Substitutions in a minibinder against a Trichinella DUF5648 protein

The target is a DUF5648 domain-containing protein from Trichinella.

Target sequence: MNLLFFFIFYNFCLADGVPRILKNLYRLYDNLNRSNLLLTDRIEYEKMSKDPRYTDLGTIGSISPEEDPMCPELLPIYCIYSPLKRSHYYITDELLLKVRLSEGYENKGIIGYAAPGYGACDAFTRIYEFYSPYSGVIQFADLEWAEKFMRGQGGHAYQAQLCLFGQ

Starting binder sequence: SRLNKMKYFAGVMLPDEEADKVHEEVNKLLKEGNELGAVDRLVEAMKKYAPGMSDFLESQAKEIRKEIKARQ

Predicted structure:
């Protein structure tokens, strides 16, 4: 019996202040189907990032794999799929989800949980979502690019804000 | 990379047919090792469809060119 295992176990059993378990969120852009692909599996991400079909956009932050009782405001990130467009989309708005499912999108489930506002649950990595009148693509933009879209430059801006955890 | 980020946003900002054309040309330039040419092509296309972003696009291109030169 290893004394080190007992020591580690006792610390975890005292659980007050147990760190939030997070997973990296990786982003690829599918150049064939012109849509974002978000992944949490590092091995799958590294494999796909070598395929010239995809543009590697790296990690954009971290998300919680589950609900957190210490932060009930976390929002599920739903993945939906359009068979017609052969494209994945990511939404947190449950009314929009219902509309998209009625339009024939497939619900692929929840990829994880993120905060609805800056600093909520100590989530400080802002990700912005916009609509482009040229492509119709809703996209995740960092602050630098988002400032231009918020001002309407490059097309119409439809803003949704989500906050990820740090890398 | 900043270049990959610009390539992505070109796909978002351009109409689908034009984005496909630009991405094909950019991918060919990148395969030939011509990263500076790829940046120029991206900026040219994006400025045509979003002229109000020209200063920002040139600023991004300037940073990308610096990154490319630092690797050579």
């Amino acid at each position: 019996m290893n004394l080190l295992f007992f020591f580690i176990f006792y610390n975890f059993c005292l659980a007050d202040g147990v760190p939030r378990i997070l997973k990296n969120l990786y982003r690829l852009y599918d150049n064939l189907n012109r849509s974002n692909l978000l992944l949490t599996d590092r091995i799958e991400y590294e494999k796909m990032s070598k395929d010239p079909r995809y543009t590697d956009l790296g990690t954009i932050g971290s998300i919680s794999p589950e609900e957190d009782p210490m932060c009930p405001e976390l929002l599920p990130i739903y993945c939906i799929y359009s068979p017609l467009k052969r494209s994945h989309y990511y939404i947190t708005d449950e009314l929009l989800l219902k509309v998209r499912l009625s339009e024939g999108y497939e619900n692929k489930g929840i990829i994880g949980y993120a905060a609805p506002g800056y600093g909520a649950c100590d989530a400080f990595t802002r990700i912005y979502e916009f609509y482009s009148p040229y492509s119709g693509v809703i996209q995740f933009a960092d602050l630098e690019w988002a400032e231009k879209f918020m001002r309407g430059q490059g097309g119409h801006a439809y803003q949704a804000q989500l906050c990820l955890f740090g890398q | 990379s900043r270049l990959n980020k610009m390539k992505y946003f070109a796909g978002v900002m351009l109409p689908d047919e034009e984005a496909d054309k630009v991405h094909e040309e950019v991918n060919k330039l990148l395969k030939e090792g011509n990263e500076l040419g790829a940046v120029d092509r991206l900026v040219e296309a994006m400025k045509k469809y979003a002229p109000g972003m020209s200063d920002f696009l040139e600023s991004q291109a300037k940073e990308i060119r610096k990154e490319i030169k630092a690797r050579q």

All structures here, and every verdict on whether a change strengthens, weakens or maintains binding, are computed rather than measured.

What does Y8N+F56L do to the starting design?

Prediction: The pair is deleterious, and the starting design remains the baseline. The binder gives up aromatic rings in helix 1 (Tyr8) and helix 4 (Phe56). Neither design can be placed reliably on the target, so contacts cannot explain the difference.

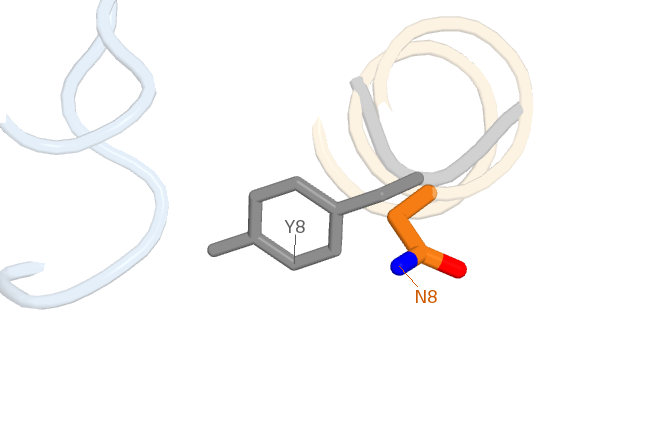
Y8N, with the old binder overlaid on the new pose, the old side chain gray and the new orange; target residues, blue elsewhere, are too distant to be drawn. Here and below, any dashes link polar atoms that lie close in one sampled model; a bond that most other predictions lack is treated as absent in the text.

How does N4D+F56K compare with the baseline?

Prediction: This variant is expected to bind worse and is dropped. It adds a negative charge to helix 1 and swaps a ring for a positive charge in helix 4. The binding mode stays uncertain, and neither substitution can be singled out.

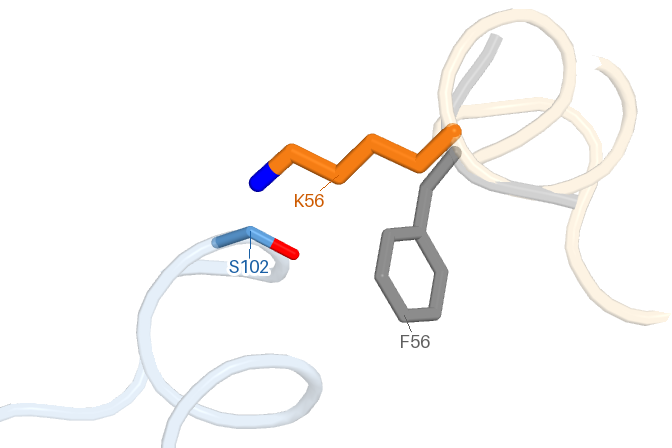
F56K and target Ser102, with the old binder overlaid on the new pose.

What follows from R2A, near the start of helix 1?

Prediction: R2A is beneficial and becomes part of the baseline. The binder now has a well-defined position on the target. Ala2 itself makes no lasting contact, so any benefit appears to be indirect.

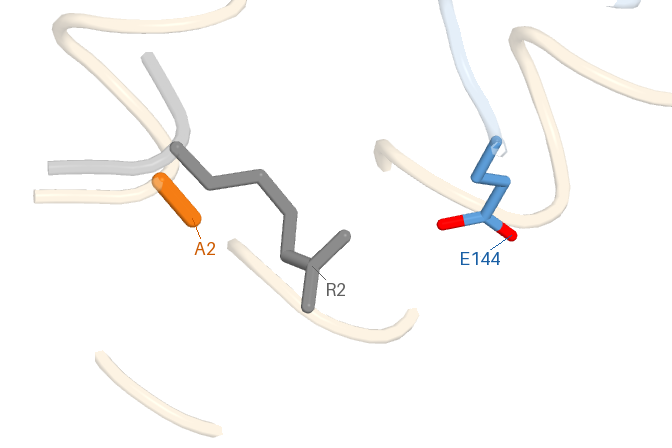
R2A, shown with target Glu144.

How does N4A fare on this baseline?

Prediction: It is deleterious, so Asn4 stays. This helix 1 residue rests against target Thr55 and hydrogen-bonds to the backbone of target Asp56. Alanine has no side-chain amide to offer such a bond, which may be why the variant's placement becomes uncertain.

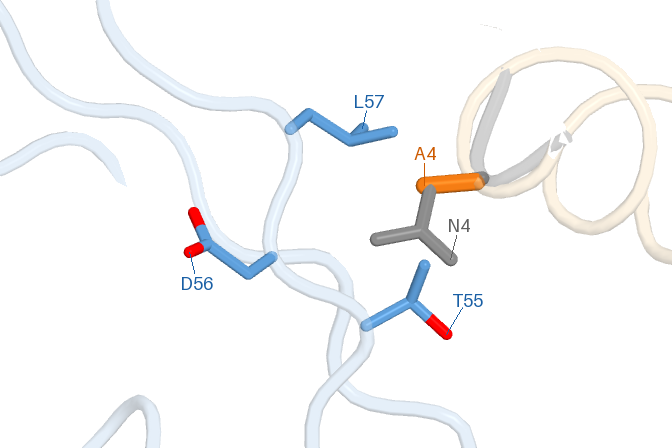
N4A, shown with target Thr55, Asp56 and Leu57.

What does F56K do on its own?

Prediction: The variant is modelled as binding worse and is set aside. Binder Phe56 lies against Glu144, Trp145 and Lys148 on a target helix, whereas the lysine variant has no dependable binding mode. A flexible, charged chain probably covers this surface less well than a flat ring.

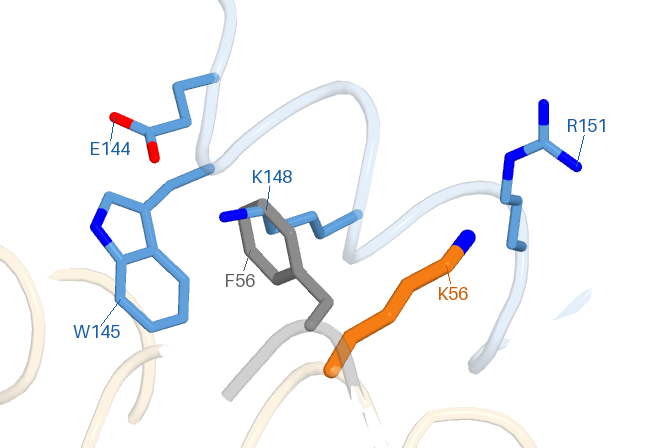
F56K, shown with target Glu144, Trp145, Lys148 and Arg151.

What is the effect of F9L in helix 1?

Prediction: It is deleterious, and the baseline holds. Binder Phe9 nestles among target Phe130, Ala141, Trp145 and Phe149. With leucine, the complex is no longer well defined, suggesting that this largely aromatic patch needs the ring's size or shape as well as its hydrophobicity.

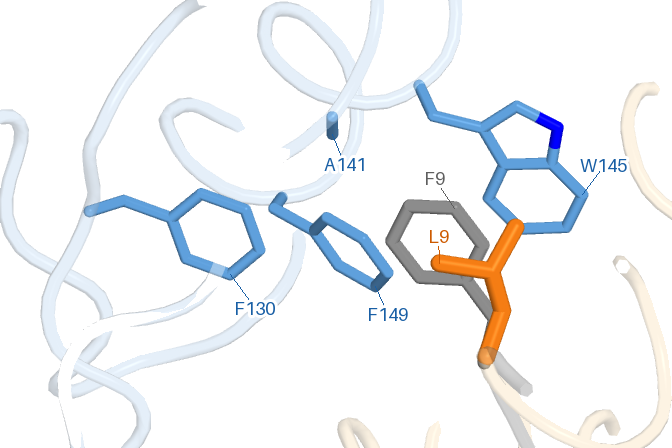
F9L, shown with target Phe130, Ala141, Trp145 and Phe149.

What happens with K5W+V12L, both in helix 1?

Prediction: The pair is expected to bind worse and is not kept. In the baseline, Lys5 forms a salt bridge with target Asp142 and leans on Trp145, while binder Val12 touches target Gln139 and makes a backbone hydrogen bond to Ser132. The variant cannot be placed reliably. Extra bulk may crowd the interface, though either substitution could be responsible.

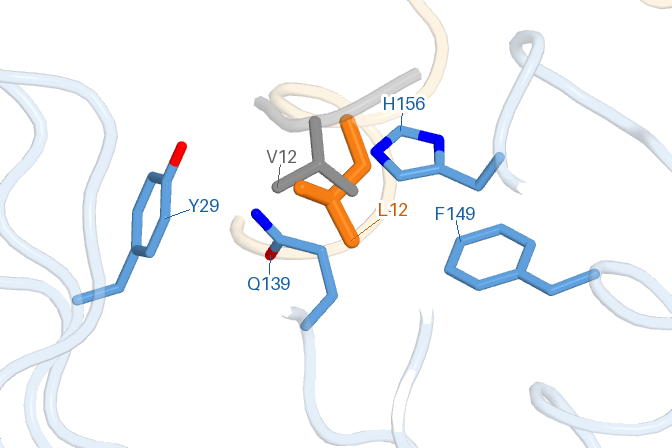
V12L, shown with target Tyr29, Gln139, Phe149 and His156.

How does the binder respond to K5P?

Prediction: K5P is strongly deleterious, so Lys5 remains. The complex becomes ill defined, and proline cannot reproduce the salt bridge to target Asp142. Proline also lacks the backbone NH used in helical hydrogen bonding, so distortion of helix 1 is a plausible cause.

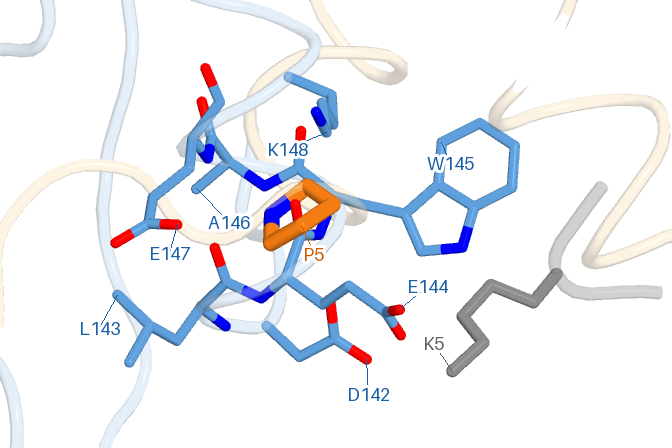
K5P, with the variant overlaid on the earlier design's pose beside target residues Asp142 through Lys148.

What does V12G do, late in helix 1?

Prediction: It is strongly beneficial and joins R2A in the baseline. Gly12 keeps the backbone hydrogen bond to target Ser132 but gives up valine's contact with target Gln139, which binder Phe9 now touches. Binder Tyr8 leaves target Arg27, gains a hydrogen bond to Asn36, and trades its earlier hydrogen bond to Gln139 for one made through its own backbone. Removing the branched side chain seems to let helix 1 settle more snugly against the target's strands.

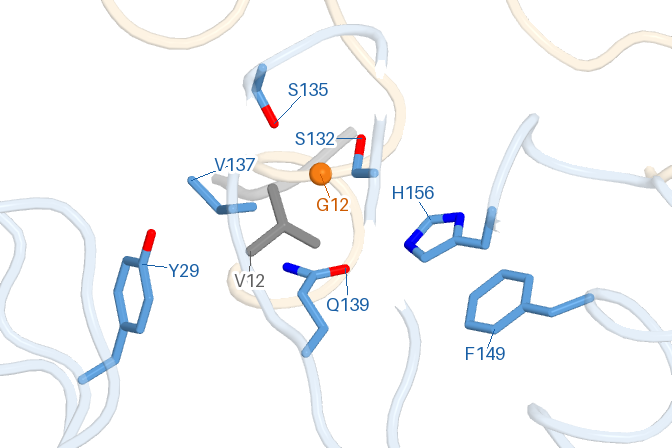
V12G, shown with target Tyr29, Ser132, Ser135, Val137, Gln139, Phe149 and His156.

How does N4M+Y8H compare with this baseline?

Prediction: The variant is computed to bind far worse and is discarded. Binder Tyr8 lies against target Tyr29, Leu57 and Gln139, with hydrogen bonds to Asn36, Gln139 and the Phe140 backbone. Histidine may be too short for this network, and methionine cannot copy Asn4's bond to target Asp56. No clear binding mode emerges, and the two effects cannot be separated.

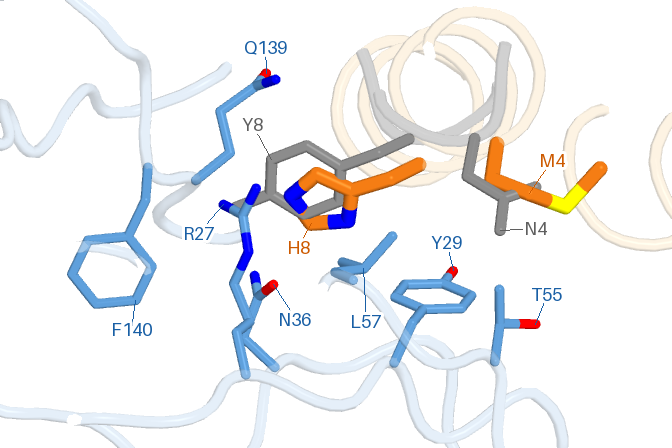
N4M+Y8H, shown with target Arg27, Tyr29, Asn36, Thr55, Leu57, Gln139 and Phe140.

What comes of M13V+Q60E, in helices 1 and 4?

Prediction: The pair is strongly deleterious, leaving the baseline unchanged. Binder Met13 presses against target Phe149 and Gly154, whereas the shorter valine only grazes these, Tyr134 and His156. Binder Gln60 hydrogen-bonds to target Glu144 and touches Trp145, whereas glutamate puts a negative charge beside Glu144. Looser packing and repulsion could both contribute.

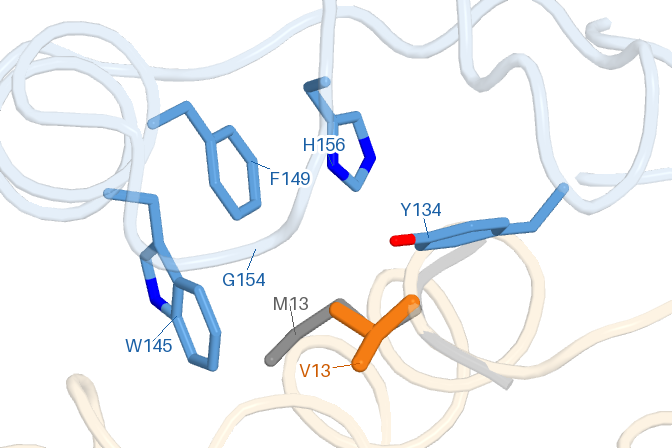
M13V, shown with target Tyr134, Trp145, Phe149, Gly154 and His156.

What is the outcome of N4Y?

Prediction: The variant is expected to bind much worse, and Asn4 is retained. Tyrosine still touches target Thr55 but loses the hydrogen bond to the Asp56 backbone. Elsewhere, binder Phe9 parts from target Gln139, while the backbone of binder Gly11 gains a bond to target Arg34. Together with N4A, this suggests that position 4 depends on its small, hydrogen-bonding amide.

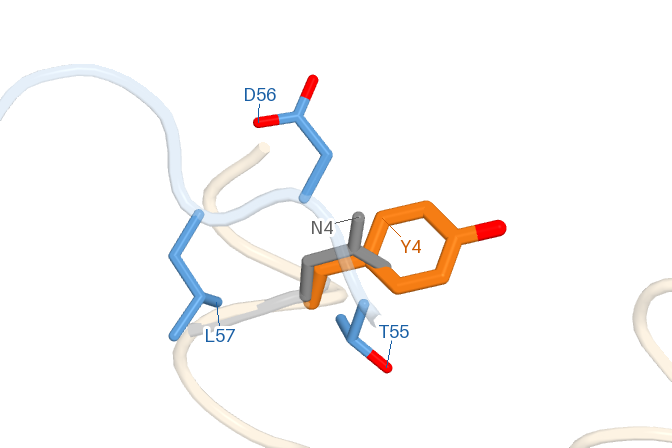
N4Y, shown with target Thr55, Asp56 and Leu57.

How does L57A, in the binder's helix 4, turn out?

Prediction: It is strongly deleterious and is not adopted. Binder Leu57 reaches target Trp145, but alanine makes no persistent contact. Binder Asp16, Gly52 and Met53 also lose contacts with target Ser135, Gln153 and Phe149, respectively. New ones from binder Lys7, Gly11 and Met53 to target Thr55, Arg34 and Gly154 apparently fail to compensate. Leucine probably both covers Trp145 and helps position its neighbours.

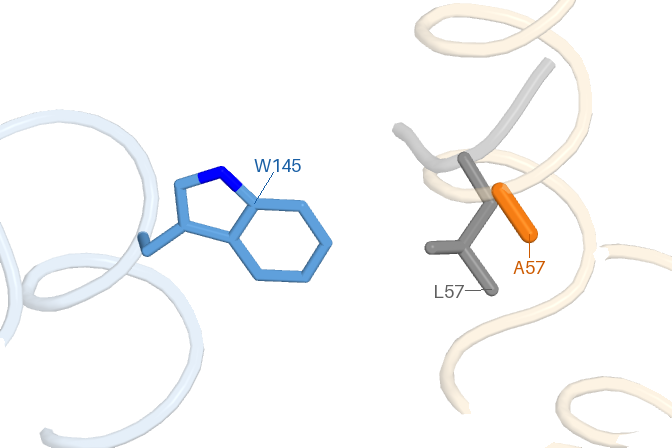
Binder L57A, shown with target Trp145.

What does A2K+D16P do?

Prediction: The pair is beneficial and is carried forward with V12G. Position 2 still has no lasting target contact. At the start of helix 2, Pro16 keeps Asp16's contact with target Ser135 but loses the packing and salt bridge with Arg34. The contacts do not explain the gain. Proline often suits a helix's first turn and might stiffen this junction, but neither substitution is tested alone.

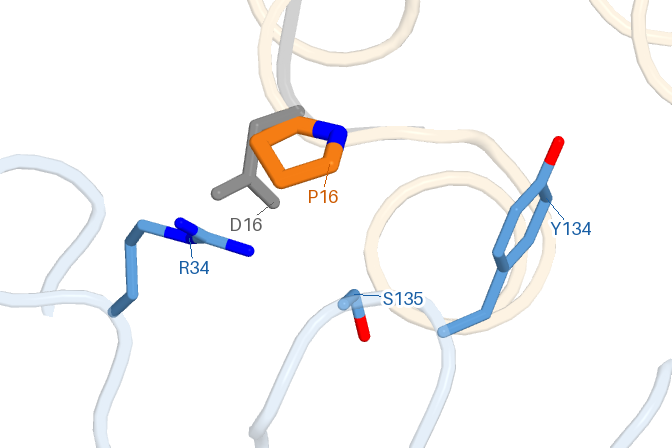
D16P, shown with target Arg34, Tyr134 and Ser135.

What happens when K5G is made on this baseline?

Prediction: It is neutral, and the baseline keeps Lys5. Glycine loses the salt bridge to target Asp142 and the contact with Trp145, and only brushes target Leu57. Those lysine contacts therefore seem dispensable here, which supports a backbone explanation for K5P.

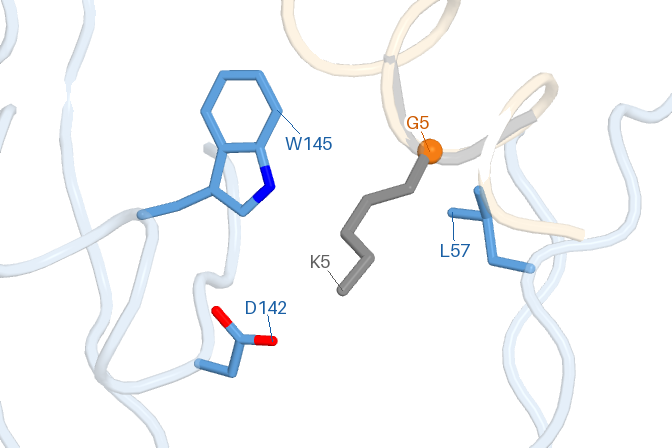
K5G, shown with target Leu57, Asp142 and Trp145.

How does P15W, in the loop after helix 1, affect the design?

Prediction: The variant is expected to bind about as well, and Pro15 stays. Both side chains rest on target Tyr134. The larger ring finds no additional partner, which may explain the lack of change.

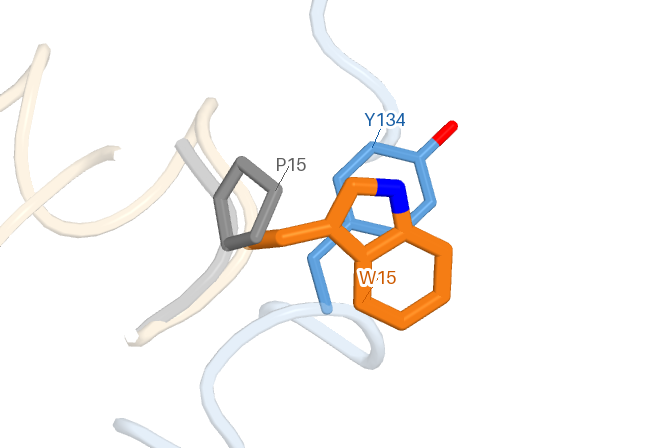
P15W, shown with target Tyr134.

What is the effect of L14N+L57G?

Prediction: The pair is strongly deleterious and is dropped. In the baseline, loop residue Leu14 only skims target Tyr134 and Ser135, while binder Leu57 covers target Trp145. The variant has no reliable placement. Given L57A, losing the helix 4 leucine could be enough, though L14N may contribute.

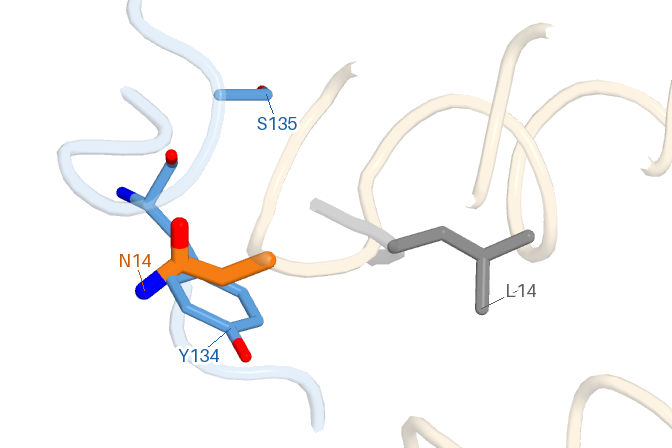
L14N, with the variant overlaid on the earlier design's pose beside target Tyr134 and Ser135.

The best design overall carries R2K+V12G+D16P relative to the start. It is predicted to bind far better than the starting design, with a confidently modelled interface.

Final binder sequence: SKLNKMKYFAGGMLPPEEADKVHEEVNKLLKEGNELGAVDRLVEAMKKYAPGMSDFLESQAKEIRKEIKARQ

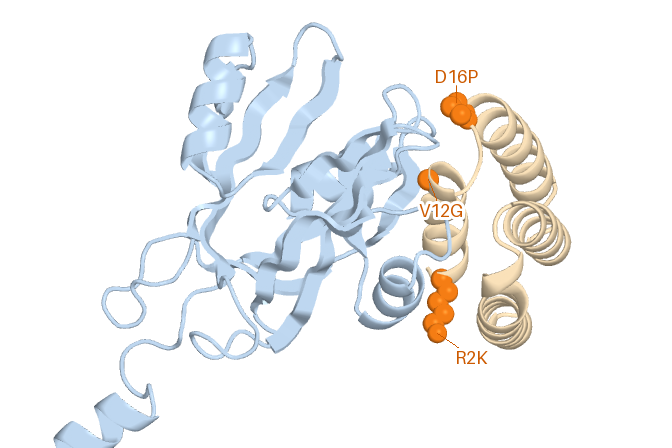
The final complex, with the target pale blue, the binder pale orange and side chains that differ from the start as orange spheres.

The predictions favor a binder that covers target Trp145 and Phe149 with large nonpolar side chains. Single substitutions support aromatic rings at binder positions 9 and 56 and leucine at 57, while Met13, Met46 and Met53 complete the modelled patch. Along the target's strands, they favor a small amide at binder position 4 and glycine at 12, with Tyr8 supplying both packing and hydrogen bonds. Neutral Gln60 appears to suit target Glu144, although Tyr8, Met13 and Gln60 are changed only in paired substitutions. Lys2 and Pro16 are favored together, and positions 5 and 15 allow some variation. The predictions argue against proline at position 5, bulk at 4 or 12, shrinking the hydrophobic residues around target Trp145 and, more tentatively, a negative charge beside target Glu144.